# A minibinder against an AMIN domain-containing protein

The starting design was a 72-residue minibinder with two helices and two strands, set against an AMIN domain-containing protein from Aliarcobacter butzleri. All structures and binding effects here were computed rather than measured.

Target sequence: MTTKNILPFVKIEFNDNKILIHTTHEMFKKFSIEKEKKLALDFKGKVSFNSKKDNLTSKNFKSVAVGNHEKAGFFRVAVELANKPSKYSV

Starting design: SDEELEELLRRFPLPEGYIGFPIAQRREGDTTVVLIAVARDEKNMSRREVRRARRELLRDLREFLAEGAAAQ

The binder's second strand paired with the target's edge, its residues 32, 34, 36 and 38 making backbone hydrogen bonds to target Thr23, Ile21, Ile19 and Asn17. Binder Val34 and Ile36 faced hydrophobic side chains, while Val33 and Leu35 lay on the sheet's other face, against target Leu20. The first strand added contacts through binder Tyr18, Ile23 and Gln25. All mutations were in the binder, each variant being made from and compared with the working design, the best so far.

## The strands and the second helix

The first variant combined Val38 to Leu and Phe64 to Asp. Val38 had rested against target Asn60 and Phe61, and Phe64 against target Leu20. Predicted affinity worsened sharply. No reliable bound arrangement emerged. A carboxylate beside a leucine was a plausible cause, though Leu38 may also have fitted poorly.

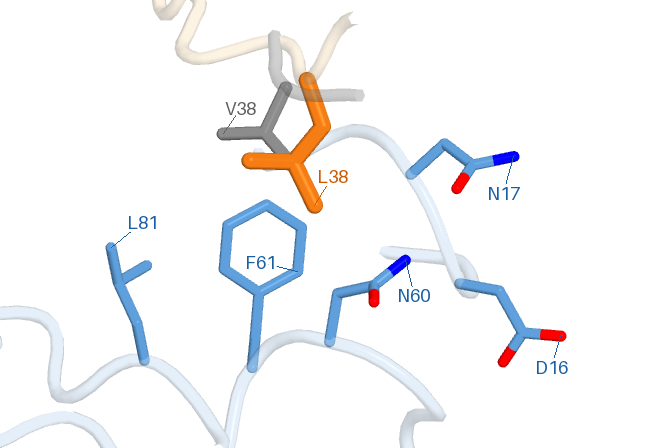
Val38 to Leu near target Asn17, Asn60 and Phe61, with the old side chain gray, the new one orange and target residues blue. In every panel, a dashed line is a polar contact in that particular model; the text follows the consensus of the predictions, so the two can differ.

Next came Gly20 to Glu, Phe21 to Tyr and Leu57 to Met, at positions without persistent target contacts. Judged against the working design, they conferred improved predicted binding, and all three were carried forward. Only Tyr21 reached the target, at Leu39. Elsewhere, binder Glu42 gained a salt bridge to target Lys59, while Pro13 and Glu16 lost backbone hydrogen bonds. The tyrosine may have helped, but its share could not be separated.

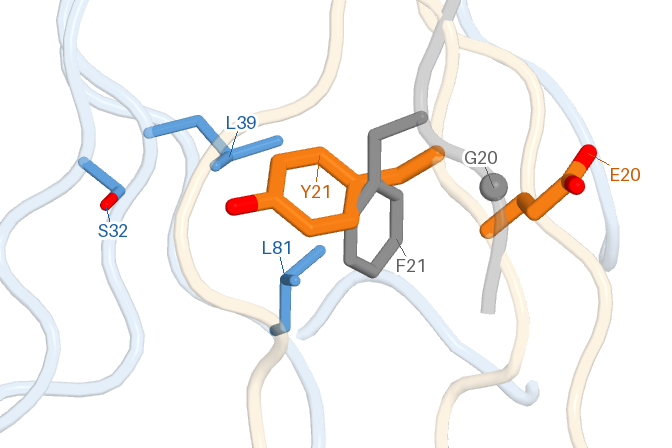
Phe21 to Tyr and Gly20 to Glu, with target Ser32, Leu39 and Leu81.

Glu16 to Gln was paired with Tyr18 to Val. Glu16 had no lasting contact, whereas Tyr18 hydrogen-bonded to target Asn60 and Ala82 and leaned on Leu81. By the model's reckoning, this variant bound about as well as the working design, and it was not kept. Val18 only grazed target Ser86, but the binder moved and its Ile19 formed a backbone bond to that serine, perhaps compensating.

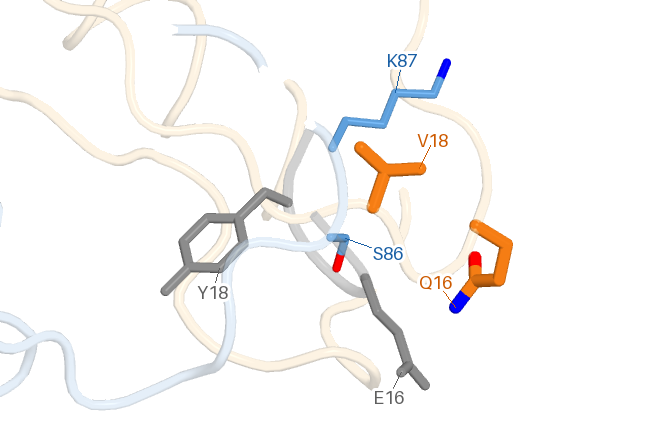
Tyr18 to Val and Glu16 to Gln, with the old binder overlaid on the new pose, near target Ser86 and Lys87.

Gln25 to His and Val38 to His changed residues touching target Met27 and target Asn17, Asn60 and Phe61, respectively. The predicted outcome was a less stable complex. Both histidines retained those neighbours, and His38 added a hydrogen bond to target Asn60. However, the binder shifted and its Ile23, Val33 and Val34 each lost a contact, suggesting that the rings were awkward to accommodate.

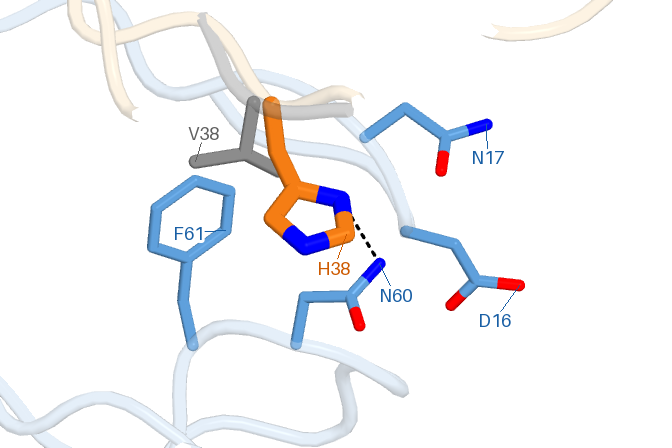
Val38 to His among target Asp16, Asn17, Asn60 and Phe61.

## The two faces of the shared sheet

Ile23 to Leu, Ile36 to Val and Arg40 to Met came together. Ile23 had touched target Lys30 and Leu41; Ile36, target Ile19, Leu39, Phe61 and Val79; and Arg40, target Asn60 and Pro85. The mutant was expected to bind far less avidly. Leu23 lost the backbone bond to target Lys30, Met40 moved to target Tyr88, and Val36 kept only its backbone pairing. Valine was probably too short for this hydrophobic patch, though the other mutations could have contributed.

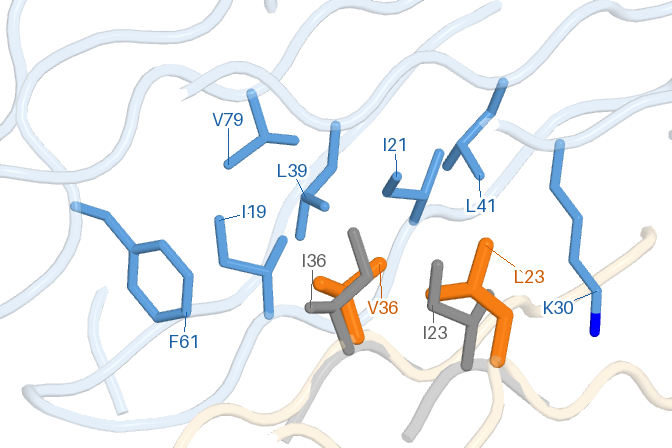
Ile36 to Val and Ile23 to Leu, with target Ile19, Lys30, Leu39, Leu41, Phe61 and Val79.

Ala37 to Arg was tested with Asp60 to Glu. Ala37 had brushed target Asn17 and Lys18, and binder Asp60 formed a salt bridge with that lysine. Computed affinity was roughly maintained, and neither mutation was adopted. Glu60 preserved the bridge and Arg37 made only glancing contact, so the local chemistry changed little despite some repositioning of the binder.

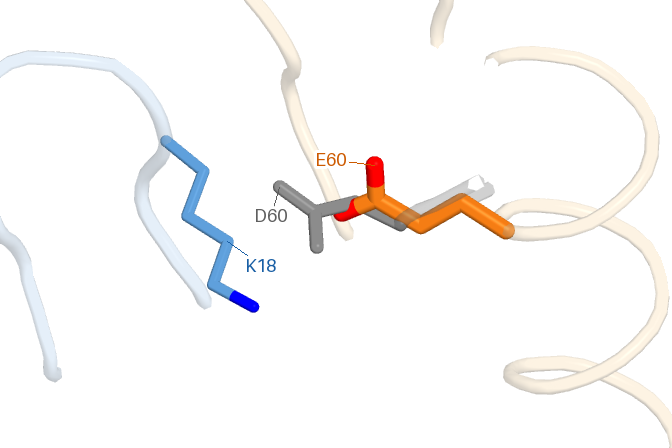
Asp60 to Glu beside target Lys18.

The next variant carried Phe12 to Leu, Pro13 to Asn and Ile23 to Arg. Phe12 had lain against target Lys30 and Phe31, Pro13 had skimmed target Ser32 and Glu34, and Ile23 had met target Lys30 and Leu41. Relative to the working design, modelled binding was greatly diminished. Positions 12 and 13 disengaged. Arg23 hydrogen-bonded to target Phe31, Ser32 and Ala40 but left Leu41, and these polar contacts apparently did not repay the lost hydrophobic ones.

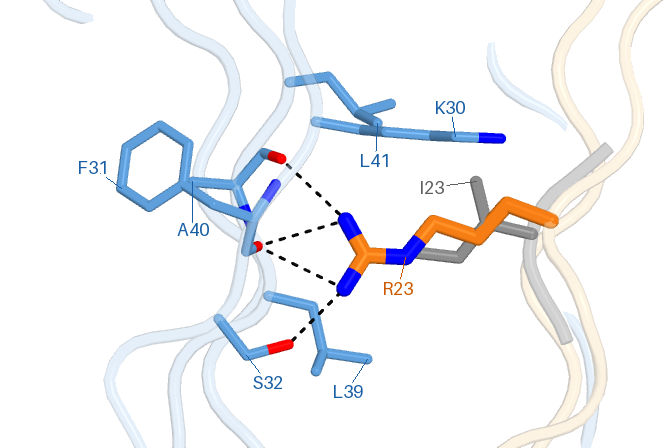
Ile23 to Arg among target Lys30, Phe31, Ser32, Leu39, Ala40 and Leu41.

Asp30 to Tyr, Leu35 to Phe and Lys43 to Arg followed. Asp30 had lightly touched target Thr23 and Thr24, Leu35 had covered target Lys18 and Leu20, and Lys43 had no regular partner. The model rated this variant a weaker binder. Tyr30 and Arg43 added nothing, while Phe35 lost target Lys18 and the binder moved. The rigid ring may have suited this surface less well than leucine.

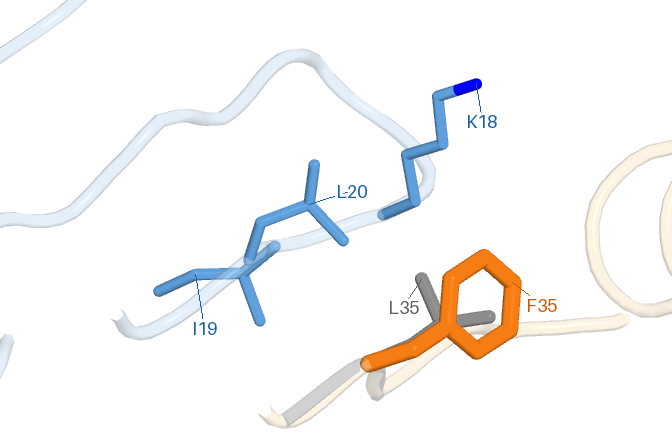
Leu35 to Phe beside target Lys18, Ile19 and Leu20.

Val33 to Thr and Ile36 to Ser altered both faces, at target Leu20 and His22 and at the patch around target Phe61. The pair was predicted to destabilize the complex severely. Thr33 kept its neighbours and added a hydrogen bond to target His22, but Ser36 lost all its side-chain packing. As with valine, an underfilled patch was the likeliest explanation.

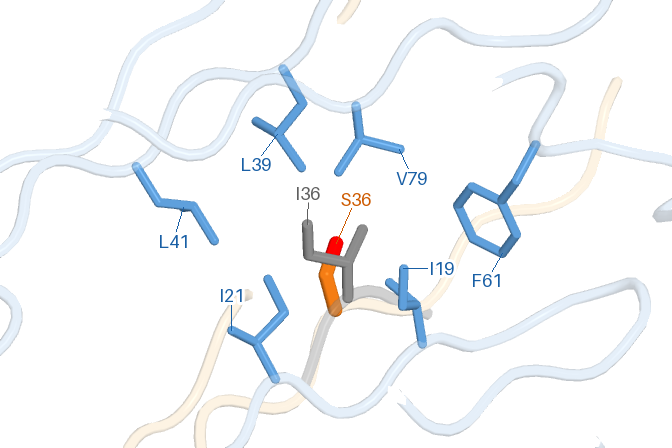
Ile36 to Ser facing target Ile19, Leu39, Phe61 and Val79.

Val33 to Ala was combined with Arg40 to Lys. Val33 had contacted target Leu20 and His22, and Arg40 target Asn60 and Pro85. The mutant was expected to bind less avidly. Lys40 kept the hydrogen bond to target Asn60 but lost Pro85, while Ala33 no longer reached target Leu20. Reduced hydrophobic cover at position 33 was a reasonable but unisolated cause.

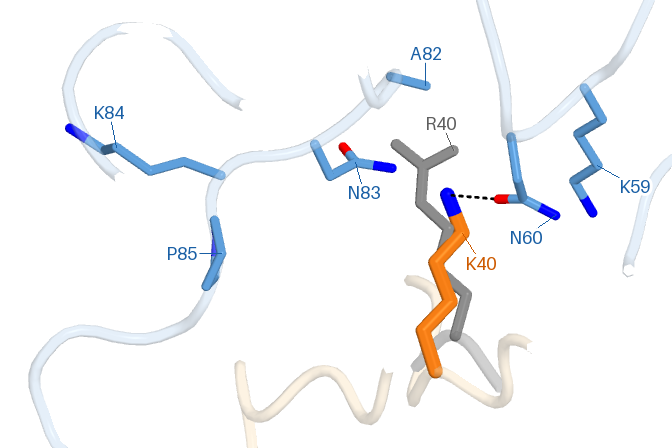
Arg40 to Lys near target Lys59, Asn60 and Pro85.

## The first strand and the end of the second

Pro22 to Ile was tested alone, at a first-strand position with no sustained target contact. Predicted affinity improved, and the mutation entered the working design. Ile22 reached target Val90, as did binder Leu5, and binder Tyr18 gained target Glu34 and Lys84. Isoleucine offered hydrophobic surface and restored the backbone NH that proline lacks, which probably favored a regular strand.

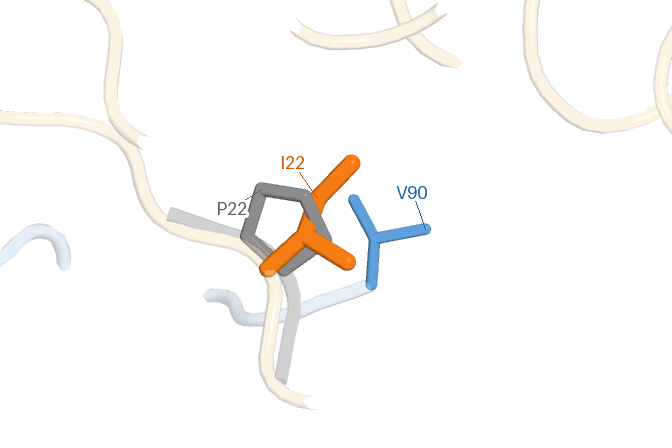
Pro22 to Ile beside target Val90.

Ala37 to Arg returned, now with Asp41 to Ile. Ala37 still only brushed target Asn17 and Lys18, and Asp41 had no consistent contact. Judged against the working design, the pair improved computed binding, and both were carried forward. Arg37 settled against target Asn17 and Lys18, and binder Ile19 gained target Asn60 and Leu81. Ile41 stayed off the target but may have steadied its strand. Since the earlier Arg37 variant had been neutral, arginine alone could not be credited.

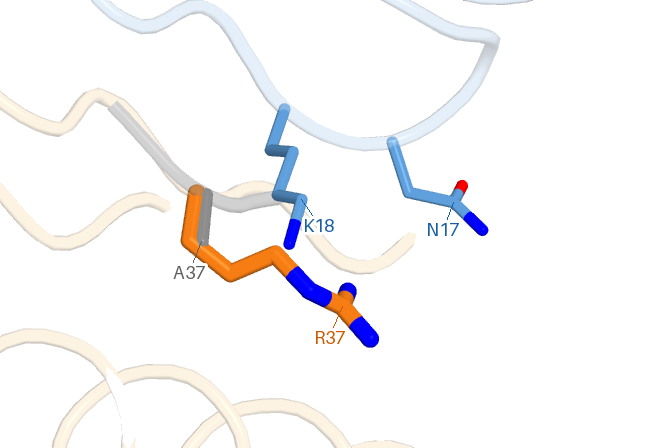
Ala37 to Arg beside target Asn17 and Lys18.

Ile19 to Pro, Arg40 to Tyr and Met57 to Leu were then combined. Ile19 by now made backbone bonds to target Lys84 and Ser86 and nestled against Asn60, Leu81, Ala82 and Asn83. Arg40 bonded to target Lys59 and Asn60, and Met57 touched target Tyr88. By the model's reckoning, this was a far weaker binder. Pro19 and Leu57 lost the target, and Tyr40 merely rested on target Asn60. Proline cannot donate a backbone hydrogen bond, so it probably broke this second strand pairing.

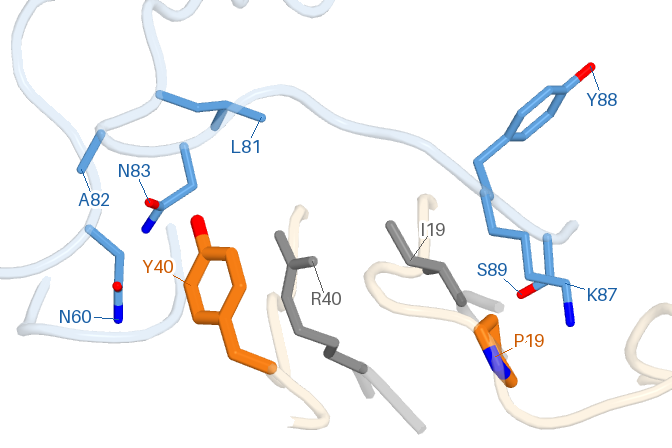
Ile19 to Pro and Arg40 to Tyr, with the old binder overlaid on the new pose, near target Asn60, Leu81, Ala82 and Asn83.

## Side chains along both strands

Pro15 to Glu accompanied Ile36 to Leu and Val38 to Ile. Pro15 was by then off the target, Ile36 touched target Leu41, Phe61 and Val79, and Val38 touched target Asn17, Asn60 and Phe61. The modelled stability of the complex was essentially unchanged, so the working design stood. Glu15 remained unengaged, Ile38 kept the same neighbours, and Leu36 met target Ile19, Leu39, Phe61 and Val79. Similarly sized aliphatic groups seemed acceptable at both strand positions.

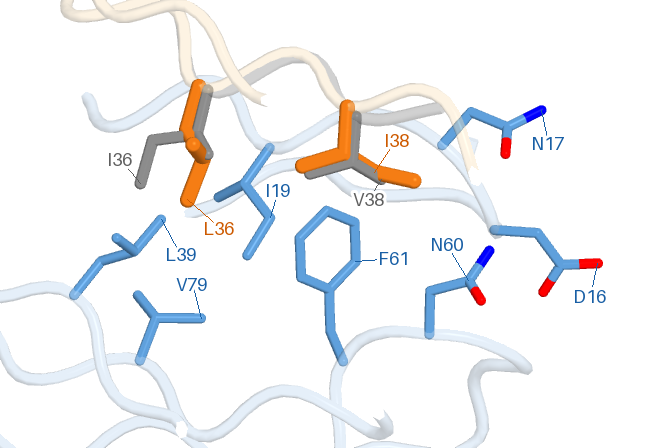
Ile36 to Leu and Val38 to Ile, with target Asn17, Ile19, Leu39, Asn60, Phe61 and Val79.

Glu16 to Asn, Gln25 to Ile and Val34 to Tyr replaced residues that had grazed target Asn83, touched target Met27, and met target Met27 and Phe43, respectively. The mutant was expected to bind less avidly. Asn16 lost contact, Ile25 kept its partner, and Tyr34 added target Thr23 and a hydrogen bond to Met27. The binder moved, however, and its Gly17 and Tyr18 lost contacts, possibly because the bulky ring displaced it.

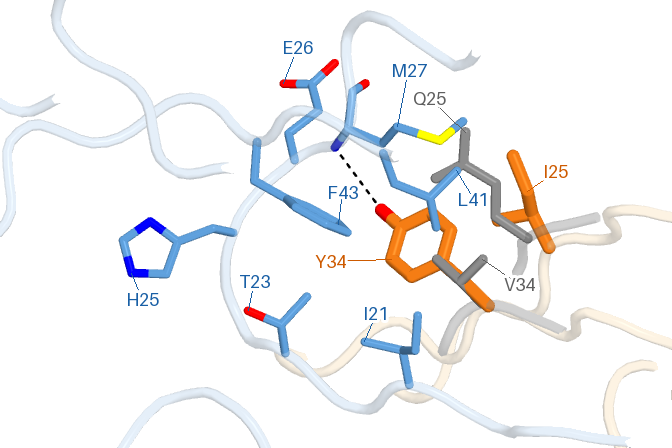
Val34 to Tyr and Gln25 to Ile, with target Ile21, Thr23, Met27 and Phe43.

Ile22 to Glu was paired with Arg40 to Gly. Ile22 now lay against target Tyr88, and Arg40 hydrogen-bonded to target Lys59 and Asn60. Predicted affinity was about the same, and the pair was set aside. Glu22 formed a salt bridge with target Lys87, while Gly40 hardly reached the target and binder Tyr21 lost its backbone pairing. Either the bridge offset these losses or the lost contacts mattered little.

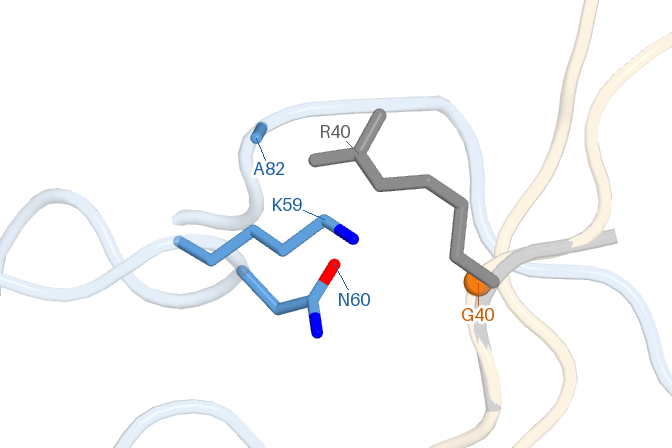
Arg40 to Gly near target Lys59, Asn60 and Ala82.

Ile23 to Val shortened a side chain touching target Met27, Lys30 and Leu41. Against the working design, it conferred no appreciable change in computed binding and was not retained. Val23 kept all three neighbours and the backbone bond to target Lys30, suggesting that a smaller beta-branched residue sufficed.

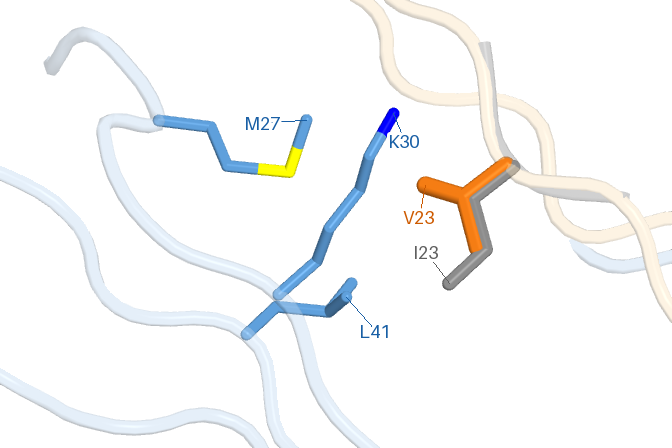
Ile23 to Val among target Met27, Lys30 and Leu41.

Ile23 to Leu was combined with Ile36 to Glu. Ile23 had held the same three contacts, and Ile36 had faced target Leu41, Phe61 and Val79. The model judged this variant a much weaker binder. It found no dependable placement, most likely because burying a charge among hydrophobic side chains is costly. Leu23 was never tested alone, so its part remained uncertain.

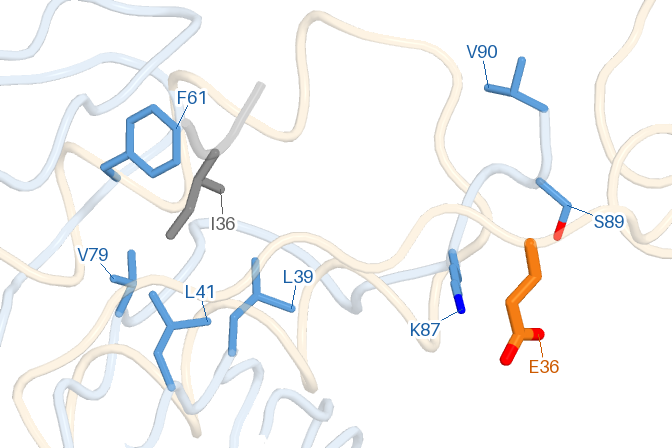
Ile36 to Glu, with the variant overlaid on the earlier design's pose, near target Leu39, Leu41, Phe61 and Val79.

## What this target wants from a binder

The best design carried Gly20 to Glu, Phe21 to Tyr, Pro22 to Ile, Ala37 to Arg, Asp41 to Ile and Leu57 to Met. It was predicted to bind far better than the start, with a confidently modelled interface.

Final design: SDEELEELLRRFPLPEGYIEYIIAQRREGDTTVVLIRVARIEKNMSRREVRRARREMLRDLREFLAEGAAAQ

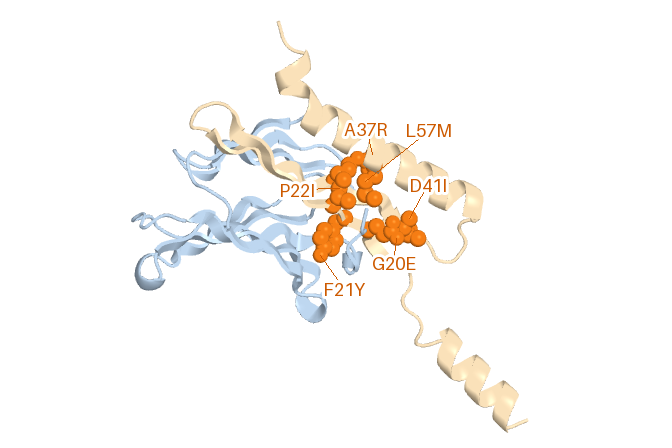
The final complex, with the target pale blue, the binder pale orange and side chains that differ from the start as orange spheres.

The predictions favored backbone pairing along two target segments: binder residues 32 to 38 with target Asn17 to Thr23, and binder Ile19 and Tyr21 with target Lys84 to Tyr88. Binder Glu20, Ile22, Met57 and Leu58 also gathered around target Tyr88.

Among binder side chains, the predictions favored Ile or Leu at 36, Ile or Val at 23, and Val or Ile at 38. Less directly, they supported keeping Val33, Val34, Leu35 and Phe64. Position 22 did better with isoleucine than proline, while Tyr18 and Arg40 appeared replaceable when other contacts formed.

They argued against short or charged residues at 36, arginine at 23, proline at 19 and rings at 34, 35 or 38, although these were all tested alongside other mutations. New hydrogen bonds repeatedly failed to rescue predicted binding when hydrophobic contacts were lost.